# Editing a minibinder against a YugN-like protein

Our target was a YugN-like family protein from Paenibacillus.

Target sequence: MIIDDSGLKGLQAELADLDESSEKLGFVRWQWEYYRATYDLKIEDQPNREDYFLRINTRAVEGKLENPSAVLAVEDVYIGRASFPHGLDYESPIPDAILKSAKQKLAALKQLLA

Starting binder: QSLKERLKEALEEIKEIAKEKGISEEEYIKFFFGEDYYSYMSYAKSIEELEKVFKYVKEELKKV

Every structure and outcome here came from computational prediction, and none was confirmed by experiment.

## 1. p.Phe33Arg

The predicted outcome of p.Phe33Arg was a gain in binding. In the binder's second helix, Phe33 had rested against the target's Trp30, and arginine kept that contact while also reaching Trp32. Its long stem and flat, charged tip can both lie against aromatic rings, which may explain the gain. Elsewhere, the binder's Glu35 met the target's His86, and its Tyr37 left the target's Phe84. This became our baseline.

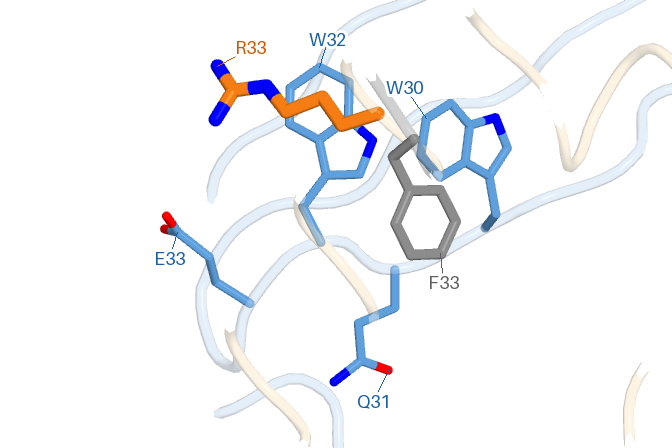
Here is p.Phe33Arg near the target's Trp30 and Trp32, with the old side chain gray, the new one orange and target residues blue. The close-ups each come from a single predicted structure, whose polar contacts are dashed; the description keeps to bonds found in a majority of the models.

## 2. p.Arg33Tyr

Once p.Arg33Tyr was made, the binder was expected to grip more loosely than the baseline. Arginine had spanned the target's Trp30 and Trp32, but with tyrosine the binder could not be placed reliably. Perhaps a stiff ring adapted less well to those tryptophans.

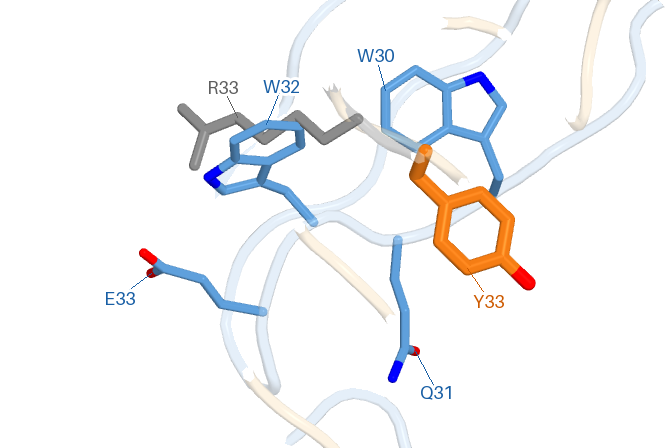
This is p.Arg33Tyr beside the target's Trp30 and Trp32.

## 3. p.Ser39Asp

With p.Ser39Asp, the modelled association seemed to hold. Ser39, in the binder's third helix, had hydrogen-bonded to the target's Asp40 and touched Phe53. Aspartate stayed against both and formed a salt bridge with the target's Arg55, but it also put a negative charge beside Asp40. Attraction and repulsion may have cancelled, and we kept serine.

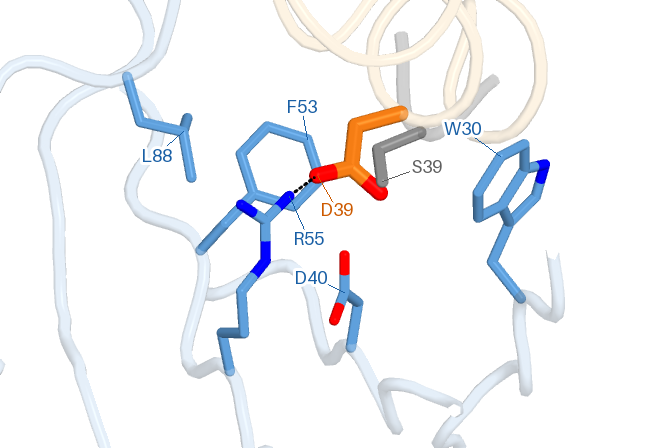
We see p.Ser39Asp among the target's Asp40, Phe53 and Arg55.

## 4. p.Arg33Leu

For p.Arg33Leu, the predicted change in binding was a decrease. Arginine's contacts with the target's Trp30 and Trp32 gave way to an uncertain binding arrangement. You might expect leucine to suit tryptophans, but apparently a greasy side chain was not enough here.

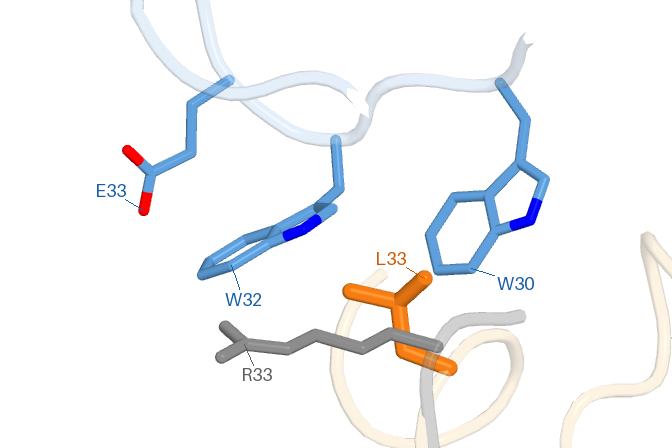
The view shows p.Arg33Leu with the target's Trp30 and Trp32.

## 5. p.Tyr43Arg

In this model, p.Tyr43Arg appeared to leave the binder far worse at binding. Tyr43, in the third helix, had nestled among the target's Val28, Asp40, Leu41, Lys42 and Phe53, with hydrogen bonds to the backbone of Gly26, Val28 and Asp40. With arginine, no dependable complex emerged. That largely nonpolar niche probably needed a ring and tolerated charge poorly.

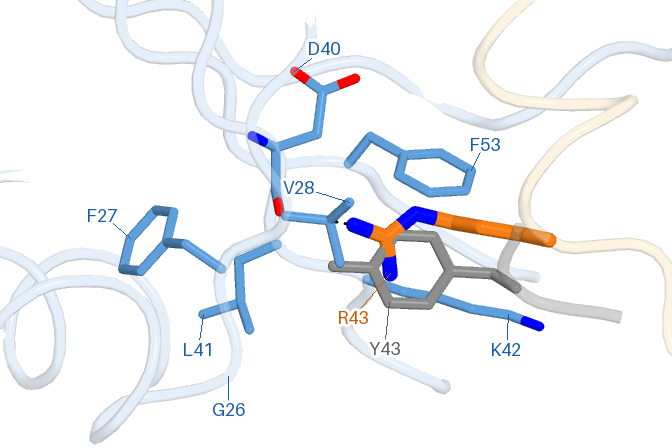
Here p.Tyr43Arg is drawn with the target's Val28, Leu41, Lys42 and Phe53.

## 6. p.Tyr40Asn

The computed outcome of p.Tyr40Asn was a large loss of binding. The binder's Tyr40, also in the third helix, had lain against the target's Phe53, Ala82 and Phe84 while hydrogen-bonding to the backbone of Ser83, Phe84 and His86. The asparagine variant had no trustworthy placement. Asparagine can form hydrogen bonds, but it was presumably too short to fill this space and reach that loop.

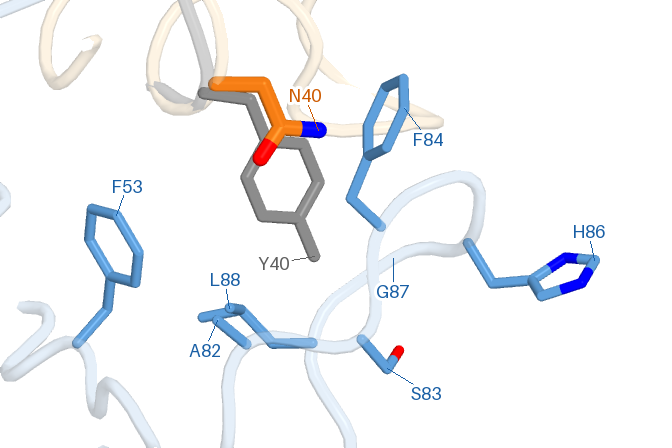
This view of p.Tyr40Asn, laid onto the earlier design's pose, includes the target's Phe53, Phe84 and His86.

## 7. p.Ser39Thr

After p.Ser39Thr, the binder was predicted to grip more tightly than the baseline. Threonine preserved serine's hydrogen bond to the target's Asp40 and its contact with Phe53, while adding a hydrogen bond to Arg55 and closer packing with Asp40. The binder's Tyr43 lost a backbone hydrogen bond to the target's Lys42.

Why might a methyl group help? It plausibly filled a little space and steadied the hydroxyl between oppositely charged partners. We carried Thr39 forward with Arg33.

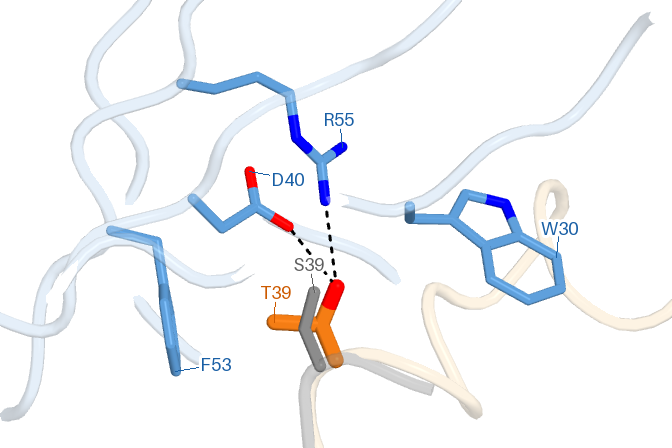
Here is p.Ser39Thr beside the target's Asp40, Phe53 and Arg55.

## 8. p.Glu35Phe

With p.Glu35Phe, the predicted association seemed to deteriorate. Glu35, in the loop between the binder's second and third helices, had touched the target's His86 and hydrogen-bonded to the backbone of Gly87. Phenylalanine only grazed Pro85, His86 and Gly87. Meanwhile, the binder's Phe32 and Tyr43 lost contact with the target's Trp30 and Leu41, respectively. The bulky ring may have disturbed the fit without finding a surface of its own.

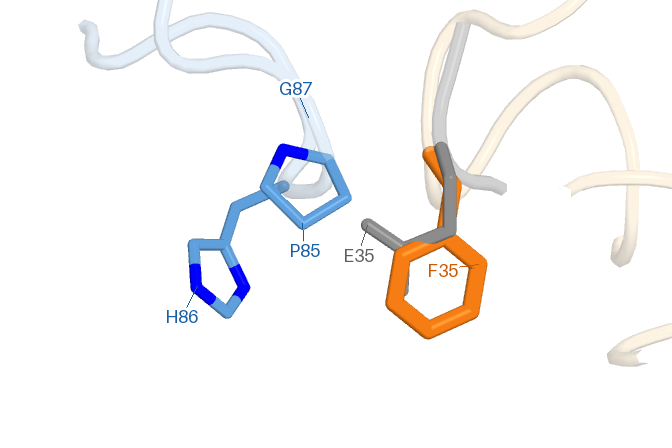
We see p.Glu35Phe next to the target's Pro85, His86 and Gly87.

## 9. p.Tyr40Met

For p.Tyr40Met, the prediction was a steep drop in binding. In this baseline, tyrosine sat against the target's Ala82 and Phe84 and bonded to the neighboring loop backbone. With methionine, the binder's position became uncertain. A flexible, nonpolar chain offered neither a flat ring nor a hydroxyl, and either absence could have mattered.

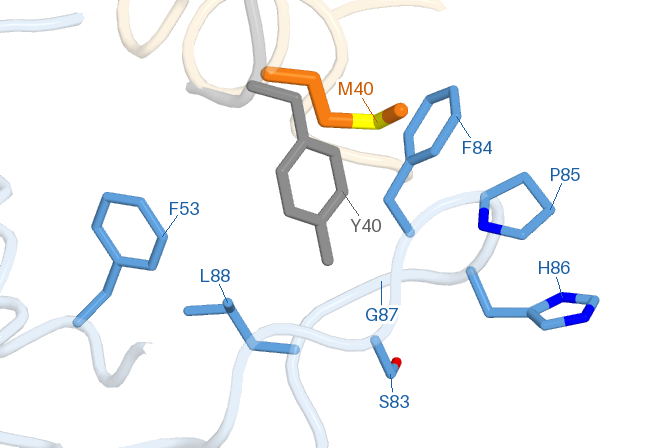
This is p.Tyr40Met, laid onto the earlier design's pose, near the target's Ser83, Phe84 and His86.

## 10. p.Tyr40Arg

In the model, p.Tyr40Arg appeared to make the binder much poorer at binding. Tyrosine's fit against the target loop around Phe84 was gone, and no convincing arrangement replaced it. Arginine had length and hydrogen-bond donors, so those alone evidently could not stand in for a neutral aromatic ring.

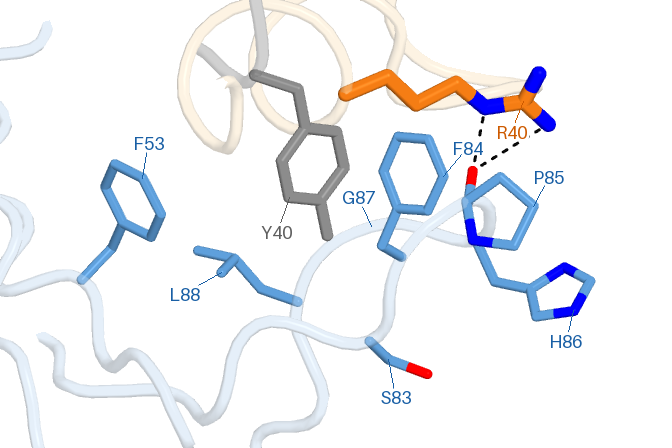
The view shows p.Tyr40Arg with the target's Phe53, Phe84 and His86.

## 11. p.Glu35Asn

The predicted outcome of p.Glu35Asn was no real change in binding. Asparagine merely brushed the target's His86 and Gly87, giving up glutamate's hydrogen bond, while the binder's Tyr43 regained its backbone bond to the target's Lys42. So the Gly87 bond looked dispensable, and phenylalanine's trouble more likely came from its bulk or nonpolar character. We kept Glu35.

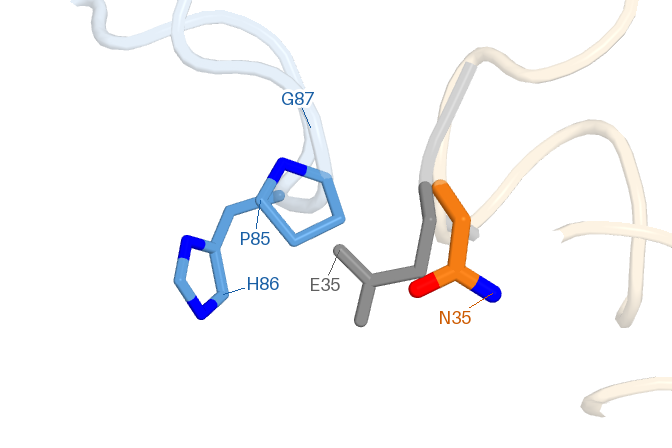
Here p.Glu35Asn appears beside the target's His86 and Gly87.

## 12. p.Arg33Gln

Once p.Arg33Gln was in place, the binder was expected to hold on about as tightly as the baseline. Arginine by now touched only the target's Trp32, and glutamine did the same. Positive charge therefore seemed unnecessary. What these two shared, unlike phenylalanine, tyrosine and leucine, was a flexible stem with a polar tip. Arg33 stayed.

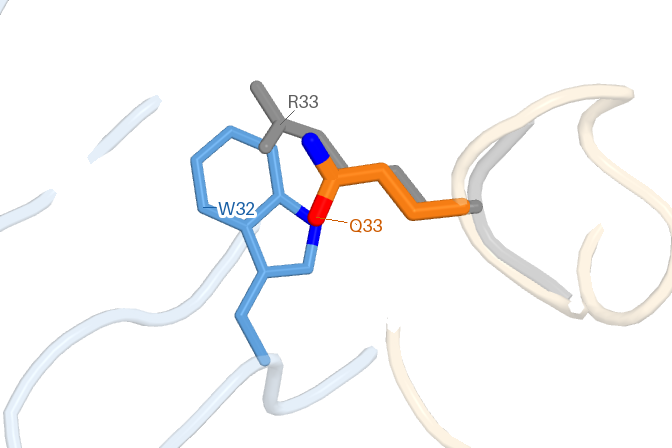
This is p.Arg33Gln with the target's Trp32.

## 13. p.Thr39Arg

With p.Thr39Arg, the computed association seemed to deteriorate sharply. Threonine had fitted against the target's Asp40 and Phe53, hydrogen-bonding to Asp40 and Arg55, whereas the arginine variant found no reliable placement. Pairing with Asp40 might sound attractive, but arginine probably crowded the site and brought positive charge too near Arg55.

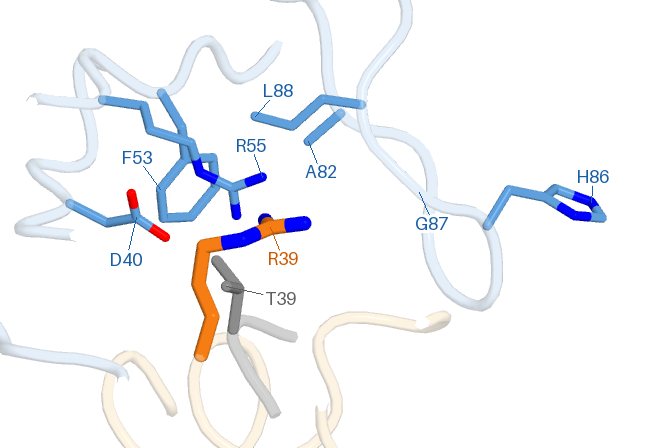
We see p.Thr39Arg among the target's Asp40, Phe53 and Arg55.

## 14. p.Thr39Gln

For p.Thr39Gln, predicted binding went down. Glutamine retained the hydrogen bond to the target's Asp40 and the contacts with Asp40 and Phe53, but lost the bond to Arg55. The binder's Tyr38 picked up the target's Val28, and its Tyr43 bonded to Lys42 through the backbone, without making up the difference. A compact side chain seemed better suited to engaging Asp40 and Arg55 together.

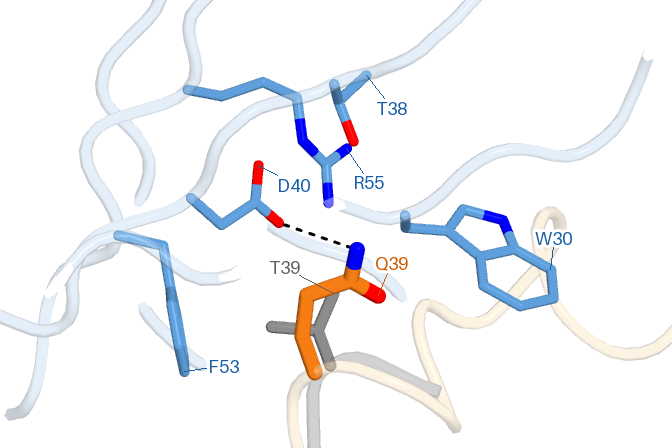
Here is p.Thr39Gln near the target's Asp40, Phe53 and Arg55.

## 15. p.Tyr43Glu

In this model, p.Tyr43Glu appeared to leave the binder far weaker at binding. Tyrosine had filled the niche by the target's Val28, Leu41 and Phe53, and with glutamate the complex could not be modelled with any certainty. Both charges had now fared badly here, suggesting that the ring's nonpolar surface mattered more than any pairing with the target's Asp40 or Lys42.

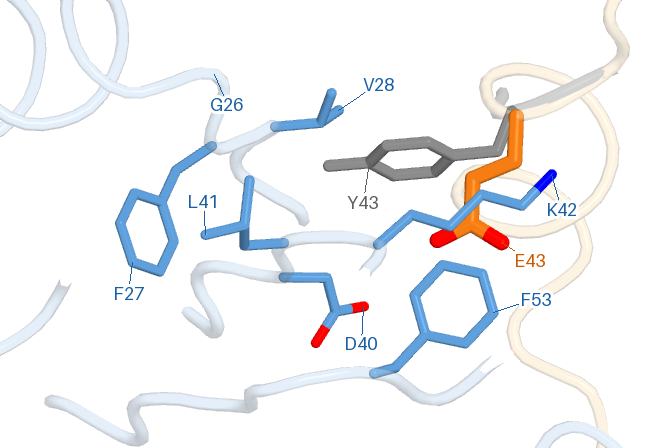
This view of p.Tyr43Glu, laid onto the earlier design's pose, includes the target's Val28, Asp40, Lys42 and Phe53.

## 16. p.Tyr40Trp

The modelled outcome of p.Tyr40Trp was a loss of binding, though milder than with the other replacements here. Tryptophan kept the target's Ala82 and Phe84, added Phe53 and Leu88, and still bonded to the His86 backbone. But the hydrogen bonds to Ser83 and Phe84 disappeared, and the binder's Thr39 and Tyr43 each gave up some contact. An aromatic ring seemed to preserve the docking, while tyrosine's size and hydroxyl apparently matched this loop better.

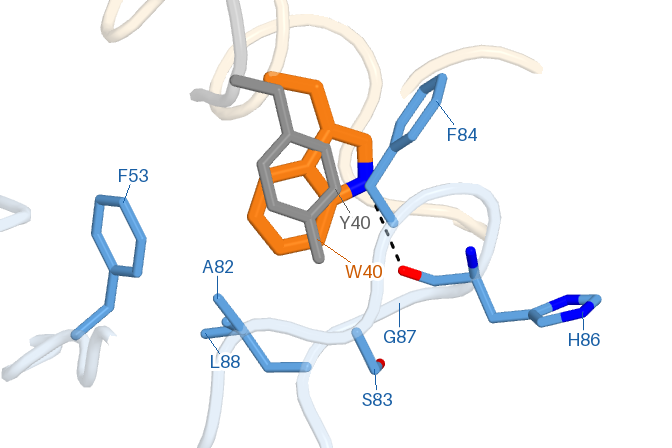
The view shows p.Tyr40Trp with the target's Phe53, Ser83, Phe84, His86 and Leu88.

## 17. p.Tyr43Phe

Once p.Tyr43Phe was made, the binder was predicted to grip far more tightly than the baseline. Phenylalanine kept the ring's contacts with the target's Val28, Asp40, Leu41, Lys42 and Phe53. The hydrogen bonds to the backbone of Gly26, Val28 and Asp40 vanished, and a backbone bond to Lys42 returned.

The contacts alone did not explain so large a gain. Possibly the hydroxyl cost more to bury than its bonds repaid, or kept the ring from settling. We retained this edit.

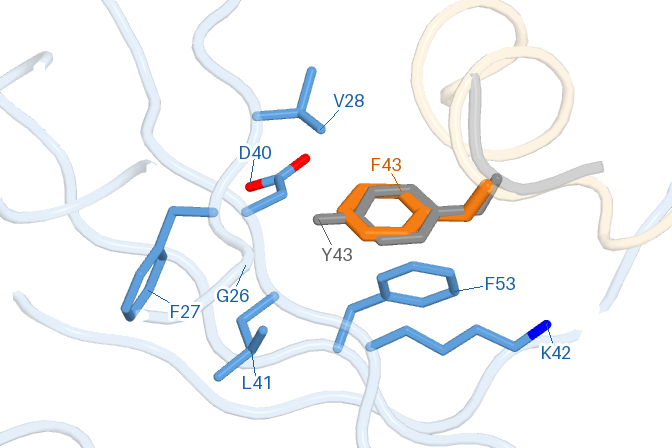
Here p.Tyr43Phe sits among the target's Val28, Asp40, Leu41, Lys42 and Phe53.

## What this target wanted

Our best design combined p.Phe33Arg + p.Ser39Thr + p.Tyr43Phe. It was predicted to bind far better than the starting binder, with a confidently modelled interface.

Final binder: QSLKERLKEALEEIKEIAKEKGISEEEYIKFFRGEDYYTYMSFAKSIEELEKVFKYVKEELKKV

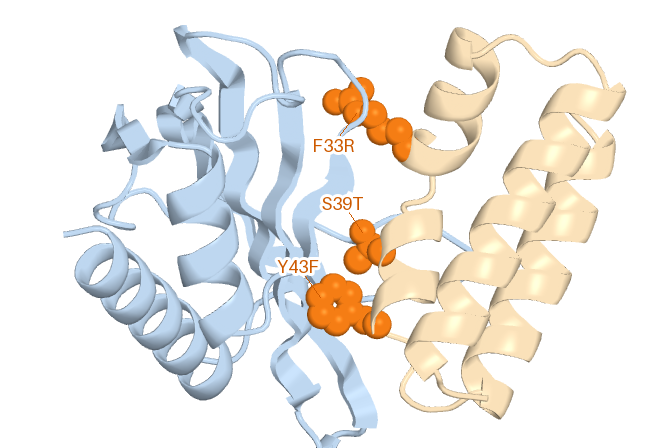
This is the whole final complex, with the target pale blue, the binder pale orange and the side chains that differ from the start as orange spheres.

So what did the predictions favor? Binder positions 39, 40 and 43, all in the third helix, seemed to carry the interface. At 43 they favored a plain aromatic ring, phenylalanine, against the target's Val28, Leu41 and Phe53. At 40 they favored tyrosine, whose hydroxyl could reach the target's loop backbone from Ser83 to His86. At 39 they favored a small hydroxyl-bearing residue, best of all threonine, between the target's Asp40 and Arg55.

Around that core, binder position 33 did best with a flexible, polar side chain beside the target's Trp32, and position 35 accepted glutamate or asparagine. The binder's Asp36 and Lys45 formed salt bridges with the target's Arg55 and Glu44, while its Val53 and Tyr56 met the target's Phe84, but those positions went untested.

The predictions argued against charge at 43, nonaromatic or oversized replacements at 40, long side chains at 39, aromatic or greasy ones at 33, and a bulky ring at 35.